# Mutating a nanobody against an Actinosynnema anti-sigma-factor antagonist

The target was an anti-sigma-factor antagonist from Actinosynnema, possibly just one domain of it: MSDSVELSATTSQPDSVLVRVVGELDIATAPTFRDYARDRLPPSGGRMVLDLGGVGLLPASGINALLELRAACEARGARLELLAGCPVLRPLALTGLHRFFTITPLSSEAS

The starting binder was a nanobody (VHH) of 121 residues: QVQLVESGGGLVQAGGSLRLSCAASGFTISNYFMHWYRQAPGKEREWVAAIDDEGDETHYADSVKGRFTISRDNAKNTVYLQMNSLKPEDTAVYYCNVVDIESYSSADDYWGQGTQVTVSS

Backbone model:
């Protein structure tokens, strides 16, 4: 029994994968999320979009999982994009790490 | 026009202190996170410190923790970096930068000319 996270994926448009994350990305759940997304990387030239609008907490373990996925996408030749509300944007922005990602802010309800 | 103007740099001996200022004009800093970065010759720009919009939360790069303190005075529209126990490796041009959480998609990086800090041994 650990903190829960809900993960789902949708493949759409040529070579596009959307991974939706709902819950907390802490030490108990971040490895599960990372492995889930890594198993679903698009082919080279493709795009992975992480919908983090349902993420309520992003501690260091969650940030590390995002950095690992960025490296995996880069190694595959795929683009990584984040859809993020305030609970994700704030910790990234406060650590300067937001600049390593392509982020589309989700509209204001989460902040 | 949105501008960030850094000042307070100079030449200082190792172990000394400097206080940098970042004055903002064209916007009010009260709704933004503020950052300090630095760039040494031949190196990439490096994040140094950040402070949230109310001044309640601060973060620092490991290389400066315990020596540098970021603060803000929203009434003066200014952010500060107090740098103590300076080392020659702190030599760099220091820049402030603003992060707009509400409109990340507009992603304009506003950088000033910076202020030179030189730490002699």
């Amino acid at each position: 029994m650990s903190d829960s996270v809900e993960l789902s994926a949708t493949t759409s448009q040529p070579d596009s994968v959307l991974v939706r994350v709902v819950g907390e990305l802490d030490i108990a759940t971040a490895p599960t999320f990372r492995d889930y997304a890594r198993d679903r990387l698009p082919p080279s030239g493709g795009r992975m979009v992480l919908d983090l609008g349902g993420v309520g907490l992003l501690p260091a373990s969650g940030i590390n999982a995002l950095l690992e996925l960025r490296a995996a996408c880069e190694a595959r030749g795929a683009r990584l994009e984040l859809l993020a509300g305030c609970p994700v944007l704030r910790p990234l922005a406060l650590t300067g790490l937001h600049r390593f990602f392509t982020i589309t802010p989700l509209s204001s309800e989460a902040s | 026009q949105v501008q960030l103007v850094e000042s307070g740099g100079g030449l200082v001996q190792a172990g000394g202190s400097l206080r940098l200022s970042c004055a903002a004009s064209g916007f009010t800093i009260s709704n933004y996170f503020m950052h300090w970065y630095r760039q040494a010759p031949g190196k990439e720009r490096e994040w140094v410190a950040a402070i949230d919009d109310e001044g309640d939360e601060t973060h620092y790069a490991d290389s400066v923790k315990g020596r540098f303190t970021i603060s803000r005075d929203n009434a003066k529209n200014t952010v500060y970096l107090q740098m103590n126990s300076l080392k020659p490796e702190d030599t760099a041009v220091y820049y402030c930068n603003v992060v707009d959480i509400e409109s990340y998609s507009s992603a304009d990086d506003y950088w000033g000319q910076g202020t030179q800090v030189t730490v002699s041994s």

Residues are numbered sequentially along each chain, without an antibody numbering scheme. All structures and binding effects described here were computed, and none was measured in a laboratory.

The site was a mostly helical patch of the target, where hydrophobic Leu89, Ala93 and Leu94 lay beside positively charged Arg90. The binder approached it with all three of its variable loops, CDR1 to CDR3. Two binder framework residues reached further along: Trp47 rested on the target's Thr95 and Gly96, and Tyr37 on its Arg99.

## Round 1: p.Ser30Arg/p.Asp52Phe/p.Asp109Glu

The binder's Asp52, in CDR2, formed a salt bridge with target Arg90 and lay against Leu94. Ser30 in CDR1 and Asp109 in CDR3 had no lasting contact with the target.

If these mutations were made, the predictions suggested, binding would be severely compromised. The variant could not be placed reliably on the target and was set aside. Phenylalanine cannot form a salt bridge, which offers one explanation, although the other mutations may have contributed.

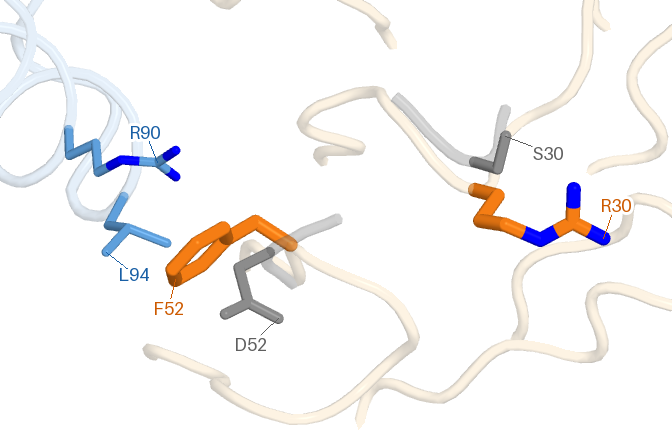
The p.Asp52Phe and p.Ser30Arg mutations with target Arg90 and Leu94, showing old side chains in gray, new ones in orange and target residues in blue. In every panel, a dashed line is a polar contact in that particular model; some don't hold up in repeat predictions, and the text doesn't count them.

## Round 2: p.Ala50Tyr/p.Tyr104Phe

Binder Ala50, in CDR2, sat against target Leu94, while Tyr104 in CDR3 covered the target's Leu89 and Ala93.

Relative to the starting design, this was predicted to be a far poorer binder, with no dependable pose. Tyrosine may have been too large for the space at position 50, but the simultaneous loss of the hydroxyl at 104 left the cause open.

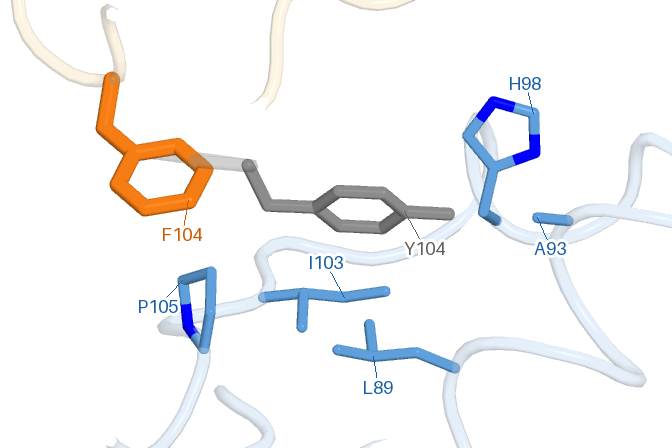
The p.Tyr104Phe mutation overlaid on the earlier pose, with target Leu89, Ala93 and His98.

## Round 3: p.His59Tyr/p.Tyr104Ile/p.Asp109Asn

The binder's His59, in CDR2, leaned on target Leu94. Tyr104 covered target Leu89 and Ala93, and Asp109 had no regular partner.

The variant was judged likely to bind much more loosely than the starting design, and its position was uncertain. Isoleucine is hydrophobic but lacks the reach and flat face of a ring, so it may have covered the patch poorly. The extra bulk at 59 was another suspect.

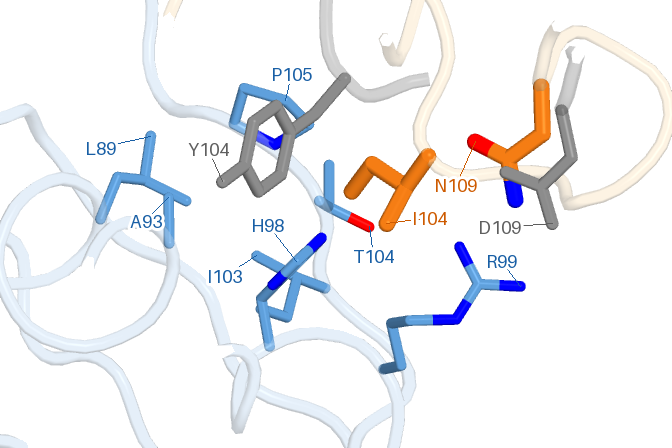
The p.Tyr104Ile and p.Asp109Asn mutations overlaid on the earlier pose, with target Leu89, Ala93, His98 and Arg99.

## Round 4: p.Ile101Ala

Binder Ile101, in CDR3, made no consistent contact with the target.

In terms of predicted binding, shortening it was neither a gain nor a loss, so the starting design was kept. Alanine found no partner either, and elsewhere the binder's Glu57 stopped resting on target Leu94. The larger side chain apparently contributed little in this pose.

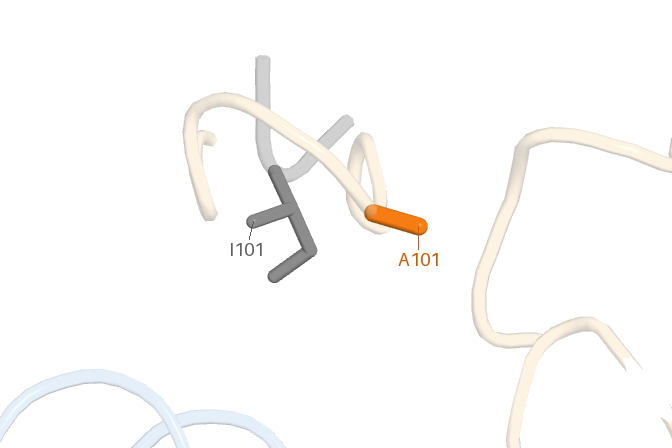
The p.Ile101Ala mutation with the old binder overlaid on the new pose, and no target residue near enough to draw.

## Round 5: p.Ile51Phe/p.Tyr104Arg/p.Asp109Asn

The binder's Ile51, in CDR2, only grazed target Leu94. Tyr104 still lay over target Leu89 and Ala93, and Asp109 remained unengaged.

With these mutations, recognition of the target was expected to deteriorate sharply, and no convincing complex emerged. Arginine at 104 would bring a positive charge to a hydrophobic patch beside target Arg90, a plausible mismatch, though it was not tested alone.

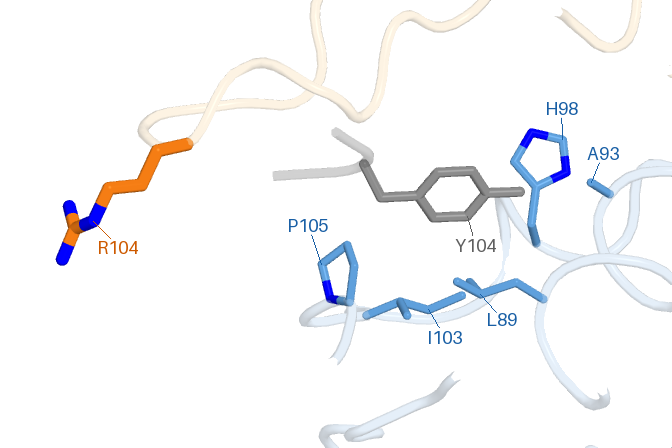
The p.Tyr104Arg mutation overlaid on the earlier pose, with target Leu89, Ala93 and His98.

## Round 6: p.His59Asn

Binder His59 packed against target Leu94 without hydrogen bonding to it.

With asparagine introduced, the predicted affinity rose, and this variant became the best design so far. Asn59 formed a hydrogen bond to the backbone of target Leu94. Its compact amide probably suited that backbone better than the histidine ring had, and because the mutation came alone, the gain could be assigned to it.

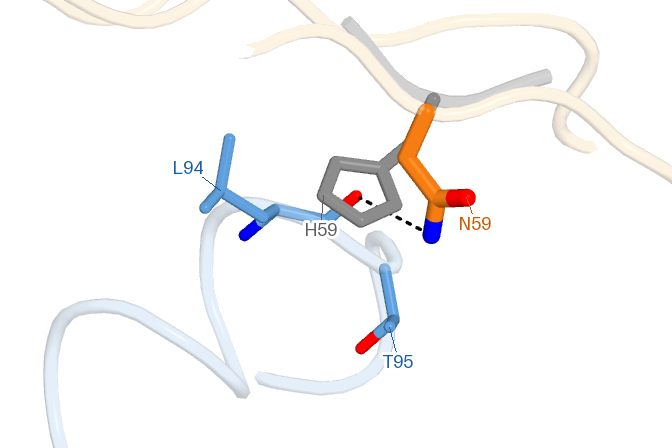
The p.His59Asn mutation with target Leu94 and Thr95.

## Round 7: p.His35Val/p.Asp52Trp/p.Tyr104Met

In the Asn59 design, the binder's His35 in CDR1 hydrogen bonded to the backbone of target Ala93, and Asp52 paired with target Arg90. Tyr104 now hydrogen bonded to the backbone of target Leu89 and Ala93, and lay against the target's Leu89, His98, Ile103 and Pro105.

If these replacements were made, binding would probably be badly compromised. The modelling produced no trustworthy pose, and the variant was dropped. Each mutation removed a polar interaction, so the blame could not be apportioned.

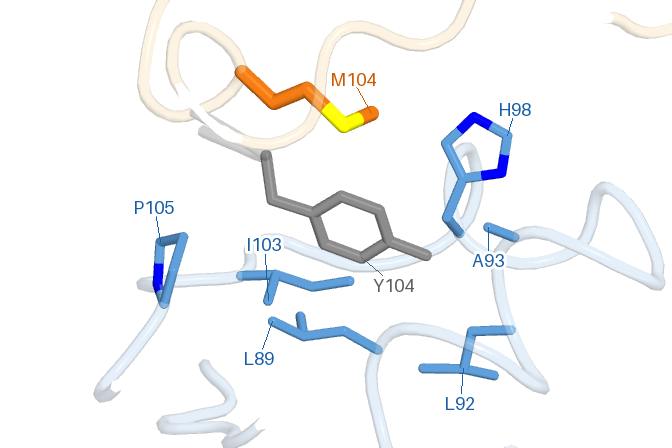
The p.Tyr104Met mutation overlaid on the earlier pose, with target Leu89, Ala93, His98 and Ile103.

## Round 8: p.Ser103Met

The binder's Ser103, in CDR3, just brushed target Pro105.

Relative to the best design so far, methionine made for a poorer predicted binder. It too merely brushed Pro105, so the longer side chain bought no additional packing. The contacts did not explain the decline.

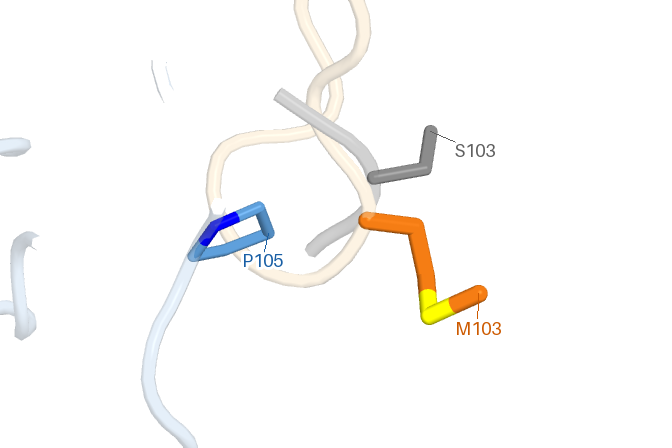
The p.Ser103Met mutation with target Pro105.

## Round 9: p.Ala50Ile/p.Ile51Asn

Binder Ala50 rested on target Leu94, which the neighboring Ile51 hardly reached.

This pair was judged likely to bind far more loosely than the best design so far, with no reliable placement. As in round 2, a larger residue at 50 accompanied a steep drop. Space against Leu94 may be limited, although both variants carried a second mutation.

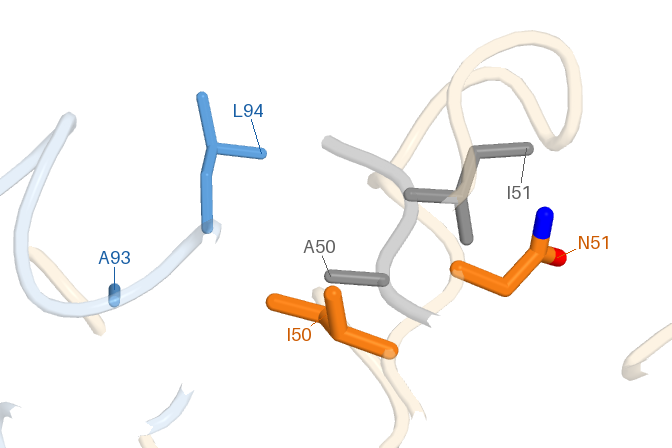
The p.Ala50Ile/p.Ile51Asn mutations with target Ala93 and Leu94.

## Round 10: p.Phe33Tyr/p.Val99Ile/p.Tyr104Ser

The binder's Phe33, in CDR1, spanned target Arg90, Ala93 and Leu94, and its Val99, in CDR3, touched target His98. Tyr104 retained its backbone hydrogen bonds and broad packing.

In terms of predicted binding, this was a large step backward, and the pose was unresolved. The changes at 33 and 99 were chemically modest, whereas serine removed the whole ring at 104, making it the likeliest cause.

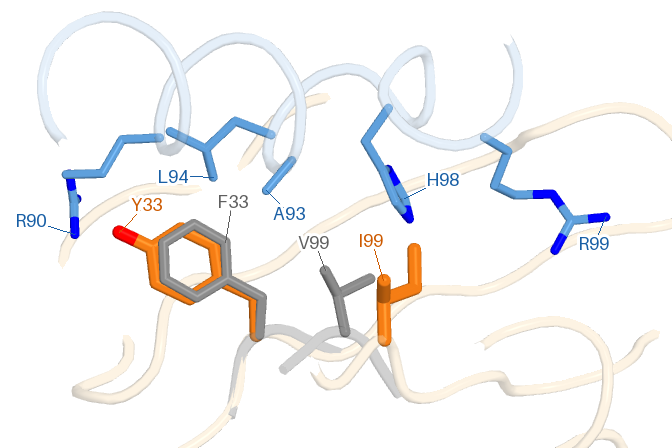
The p.Phe33Tyr and p.Val99Ile mutations overlaid on the earlier pose, with target Arg90, Ala93, Leu94 and His98.

## Round 11: p.Ile51Val/p.Asn97Arg/p.Tyr104Phe

Binder Ile51 grazed target Leu94, and Asn97 in CDR3 grazed target Arg99. Tyr104 offered both its ring and its hydroxyl to the patch around target Leu89.

With these mutations, recognition was expected to continue essentially unaltered, and the Asn59 design stayed in place. Val51 remained peripheral, and Arg97 had no steady partner. Phe104 lost the hydrogen bonds but packed against the target's Leu89, Ala93, His98 and Ile103. This suggested that the ring mattered more than the hydroxyl, and pointed to p.Ala50Tyr as the likelier problem in round 2.

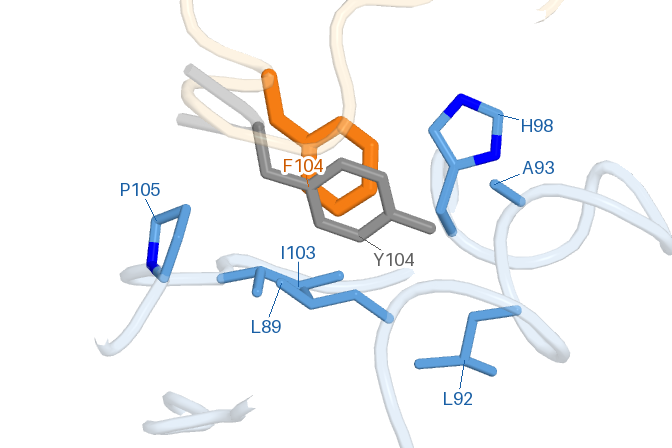
The p.Tyr104Phe mutation with target Leu89, Ala93, His98 and Ile103.

## Round 12: p.Val99Gly/p.Tyr104Lys

The binder's Val99 and Tyr104 both touched target His98, with Tyr104 also reaching the target's Leu89, Ala93, Ile103 and Pro105.

With glycine and lysine introduced, predicted affinity fell steeply, and no credible pose remained. Lysine exchanged a ring for a flexible, charged chain, while glycine removed a packing side chain and may have loosened CDR3. Either could have been responsible.

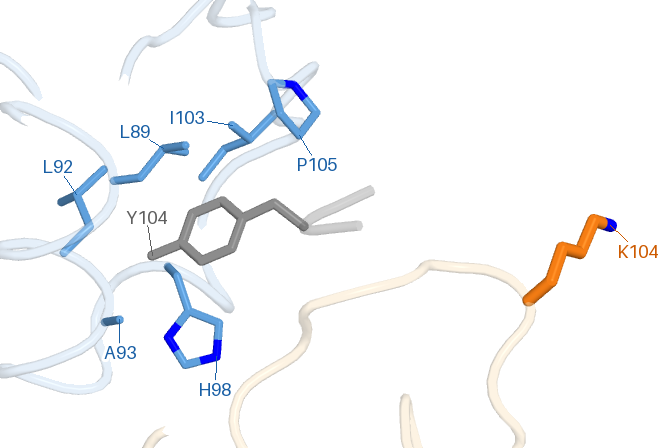
The p.Tyr104Lys mutation overlaid on the earlier pose, with target Leu89, Ala93, His98 and Ile103.

## Round 13: p.Phe33Asp/p.Ser106Gly

Binder Phe33 lay across target Arg90, Ala93 and Leu94. Ser106, in CDR3, had no stable contact.

If both mutations were made, binding would probably be improved, and the pair joined Asn59 in the best design so far. Asp33 formed a salt bridge with target Arg90 while still touching Leu94, and Gly106 made no steady contact.

The pose also shifted. The binder's Asp52 and Glu57 lost their salt bridges to Arg90, and His35 traded its hydrogen bond to target Ala93 for packing against it. Asp52 came to rest on target Leu94, and Trp47 on target Arg99. Asp33 may have been a better-placed partner for Arg90, though glycine could also have helped by changing the shape of CDR3.

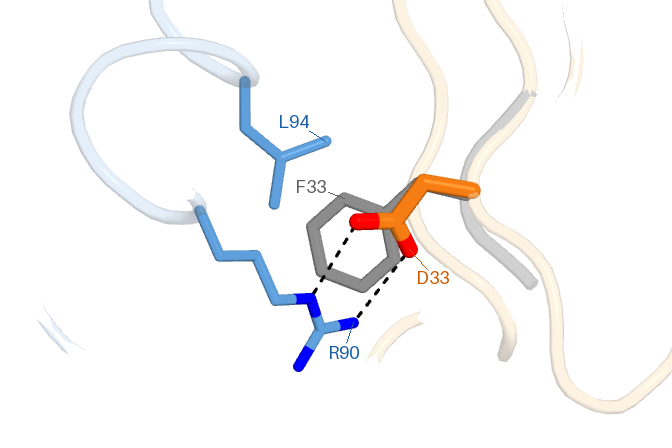
The p.Phe33Asp mutation with the old binder overlaid on the new pose, alongside target Arg90 and Leu94.

## Round 14: p.Ile101Asp

In the shifted pose, the binder's Ile101 packed against target Arg90.

Relative to the best design so far, aspartate gave a much poorer predicted binder, which could not be positioned with confidence. Proximity to arginine was evidently no guarantee of a useful salt bridge. A further carboxylate may have competed with binder Asp33, or been costly to strip of water.

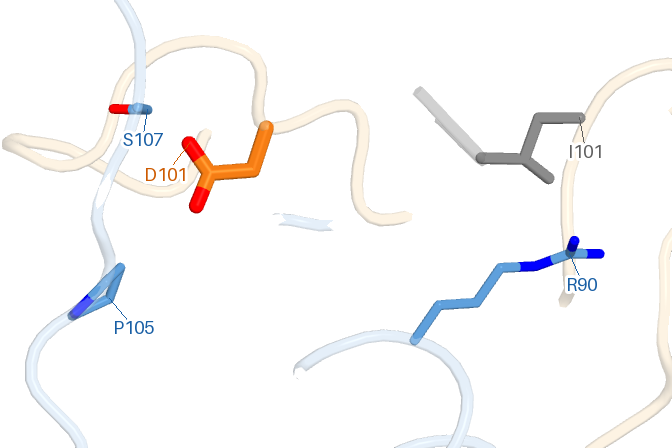
The p.Ile101Asp mutation overlaid on the earlier pose, with target Arg90, Pro105 and Ser107.

## Round 15: p.Tyr104Leu

Binder Tyr104 now packed against the target's Cys86, Leu89, Arg90 and Ala93.

The leucine variant was judged likely to bind far more loosely, and it had no dependable pose. This mutation isolated position 104 and suggested that hydrophobicity alone was insufficient. A broad aromatic face seemed necessary, consistent with phenylalanine being the only replacement tolerated there.

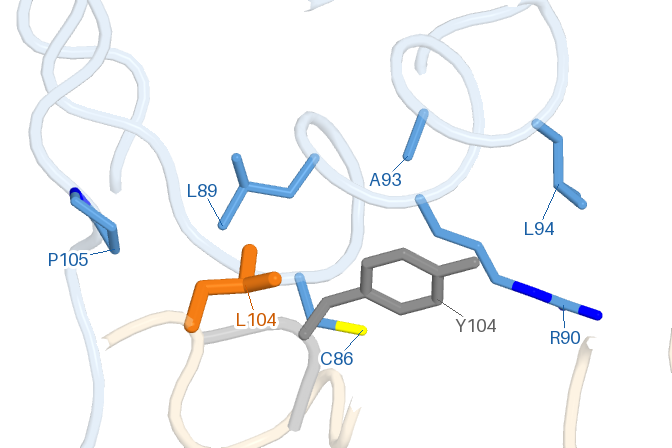
The p.Tyr104Leu mutation overlaid on the earlier pose, with target Cys86, Leu89, Arg90 and Ala93.

## Round 16: p.Ile51Gly/p.Ile101Ala/p.Ser103Asp

The binder's Ile51 skimmed target Leu94, Ile101 rested on target Arg90, and Ser103 lightly touched target Cys86.

In terms of predicted binding, the combination was an improvement, and all three mutations were carried forward. Gly51 and Asp103 kept the same faint contacts, and Ala101 only brushed target Cys86 and Arg90. Elsewhere, binder Trp47 gained packing against target His98. Smaller side chains may have let the binder settle, or the added negative charge may have suited the arginine-bearing site. No single mutation could be credited, particularly as p.Ile101Ala had been neutral in the earlier pose.

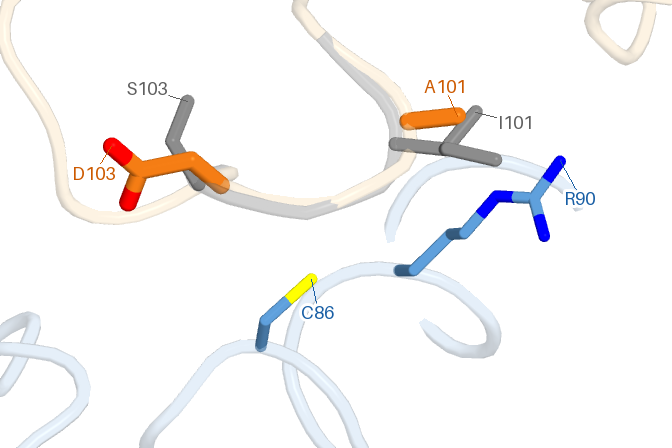
The p.Ile101Ala and p.Ser103Asp mutations with target Cys86 and Arg90.

## Round 17: p.Asp33Ile

Binder Asp33 held its salt bridge with target Arg90 and lay against Leu94.

With isoleucine in its place, recognition was expected to deteriorate greatly, and the mutation was rejected. Ile33 kept only the Leu94 contact, and the pose moved. Some original interactions returned: binder His35 hydrogen bonded to the backbone of target Ala93, Asp52 paired with target Arg90, and Tyr37 packed on target Arg99. However, His35 no longer packed on Ala93, and Tyr37 and Trp47 lost their hydrogen bond and packing, respectively, with target His98. The charge at 33 therefore appeared to anchor the shifted pose.

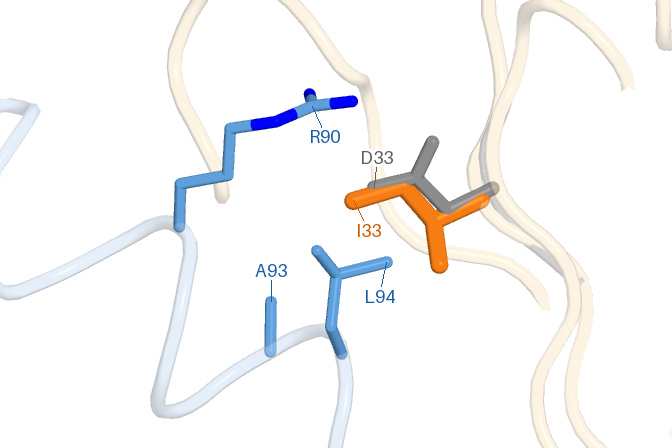
The p.Asp33Ile mutation with the old binder overlaid on the new pose, alongside target Arg90, Ala93 and Leu94.

## The resulting design

The best design overall came from round 16 and carried p.Phe33Asp/p.Ile51Gly/p.His59Asn/p.Ile101Ala/p.Ser103Asp/p.Ser106Gly. It was predicted to bind far better than the starting nanobody, although confidence in its modelled interface was only moderate.

Its sequence was: QVQLVESGGGLVQAGGSLRLSCAASGFTISNYDMHWYRQAPGKEREWVAAGDDEGDETNYADSVKGRFTISRDNAKNTVYLQMNSLKPEDTAVYYCNVVDAEDYSGADDYWGQGTQVTVSS

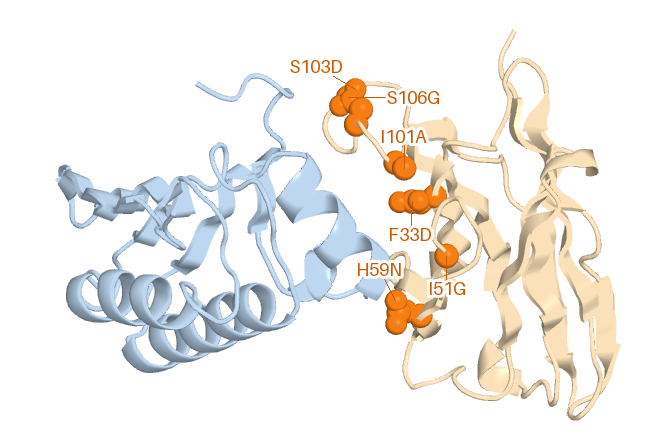
The whole final complex, with the target in pale blue, the binder in pale orange and side chains that differ from the start as orange spheres.

## What this target wants from a binder

The predictions favored an aromatic ring at binder position 104, covering target Leu89 and Ala93, and a well-placed negative charge facing target Arg90. In the final model, the binder's Asp33 and Asp53 both formed salt bridges with that arginine. Around target Leu94, the predictions favored compact side chains: alanine at 50, aspartate at 52, and asparagine at 59 to hydrogen bond with the backbone.

Other binder residues completed the modelled interface. Trp47 spread over target Thr95, Gly96, His98 and Arg99, Tyr37 hydrogen bonded to target His98, and His35 packed on target Ala93. Ser105 hydrogen bonded to the backbone of target Leu106. None of these binder positions was tested alone.

The predictions argued against nonaromatic residues at 104, aspartate at 101, methionine at 103, and exchanging Asp33 for isoleucine. Bulky residues at 50 and 52 also looked unfavorable, though that evidence came only from combined mutations.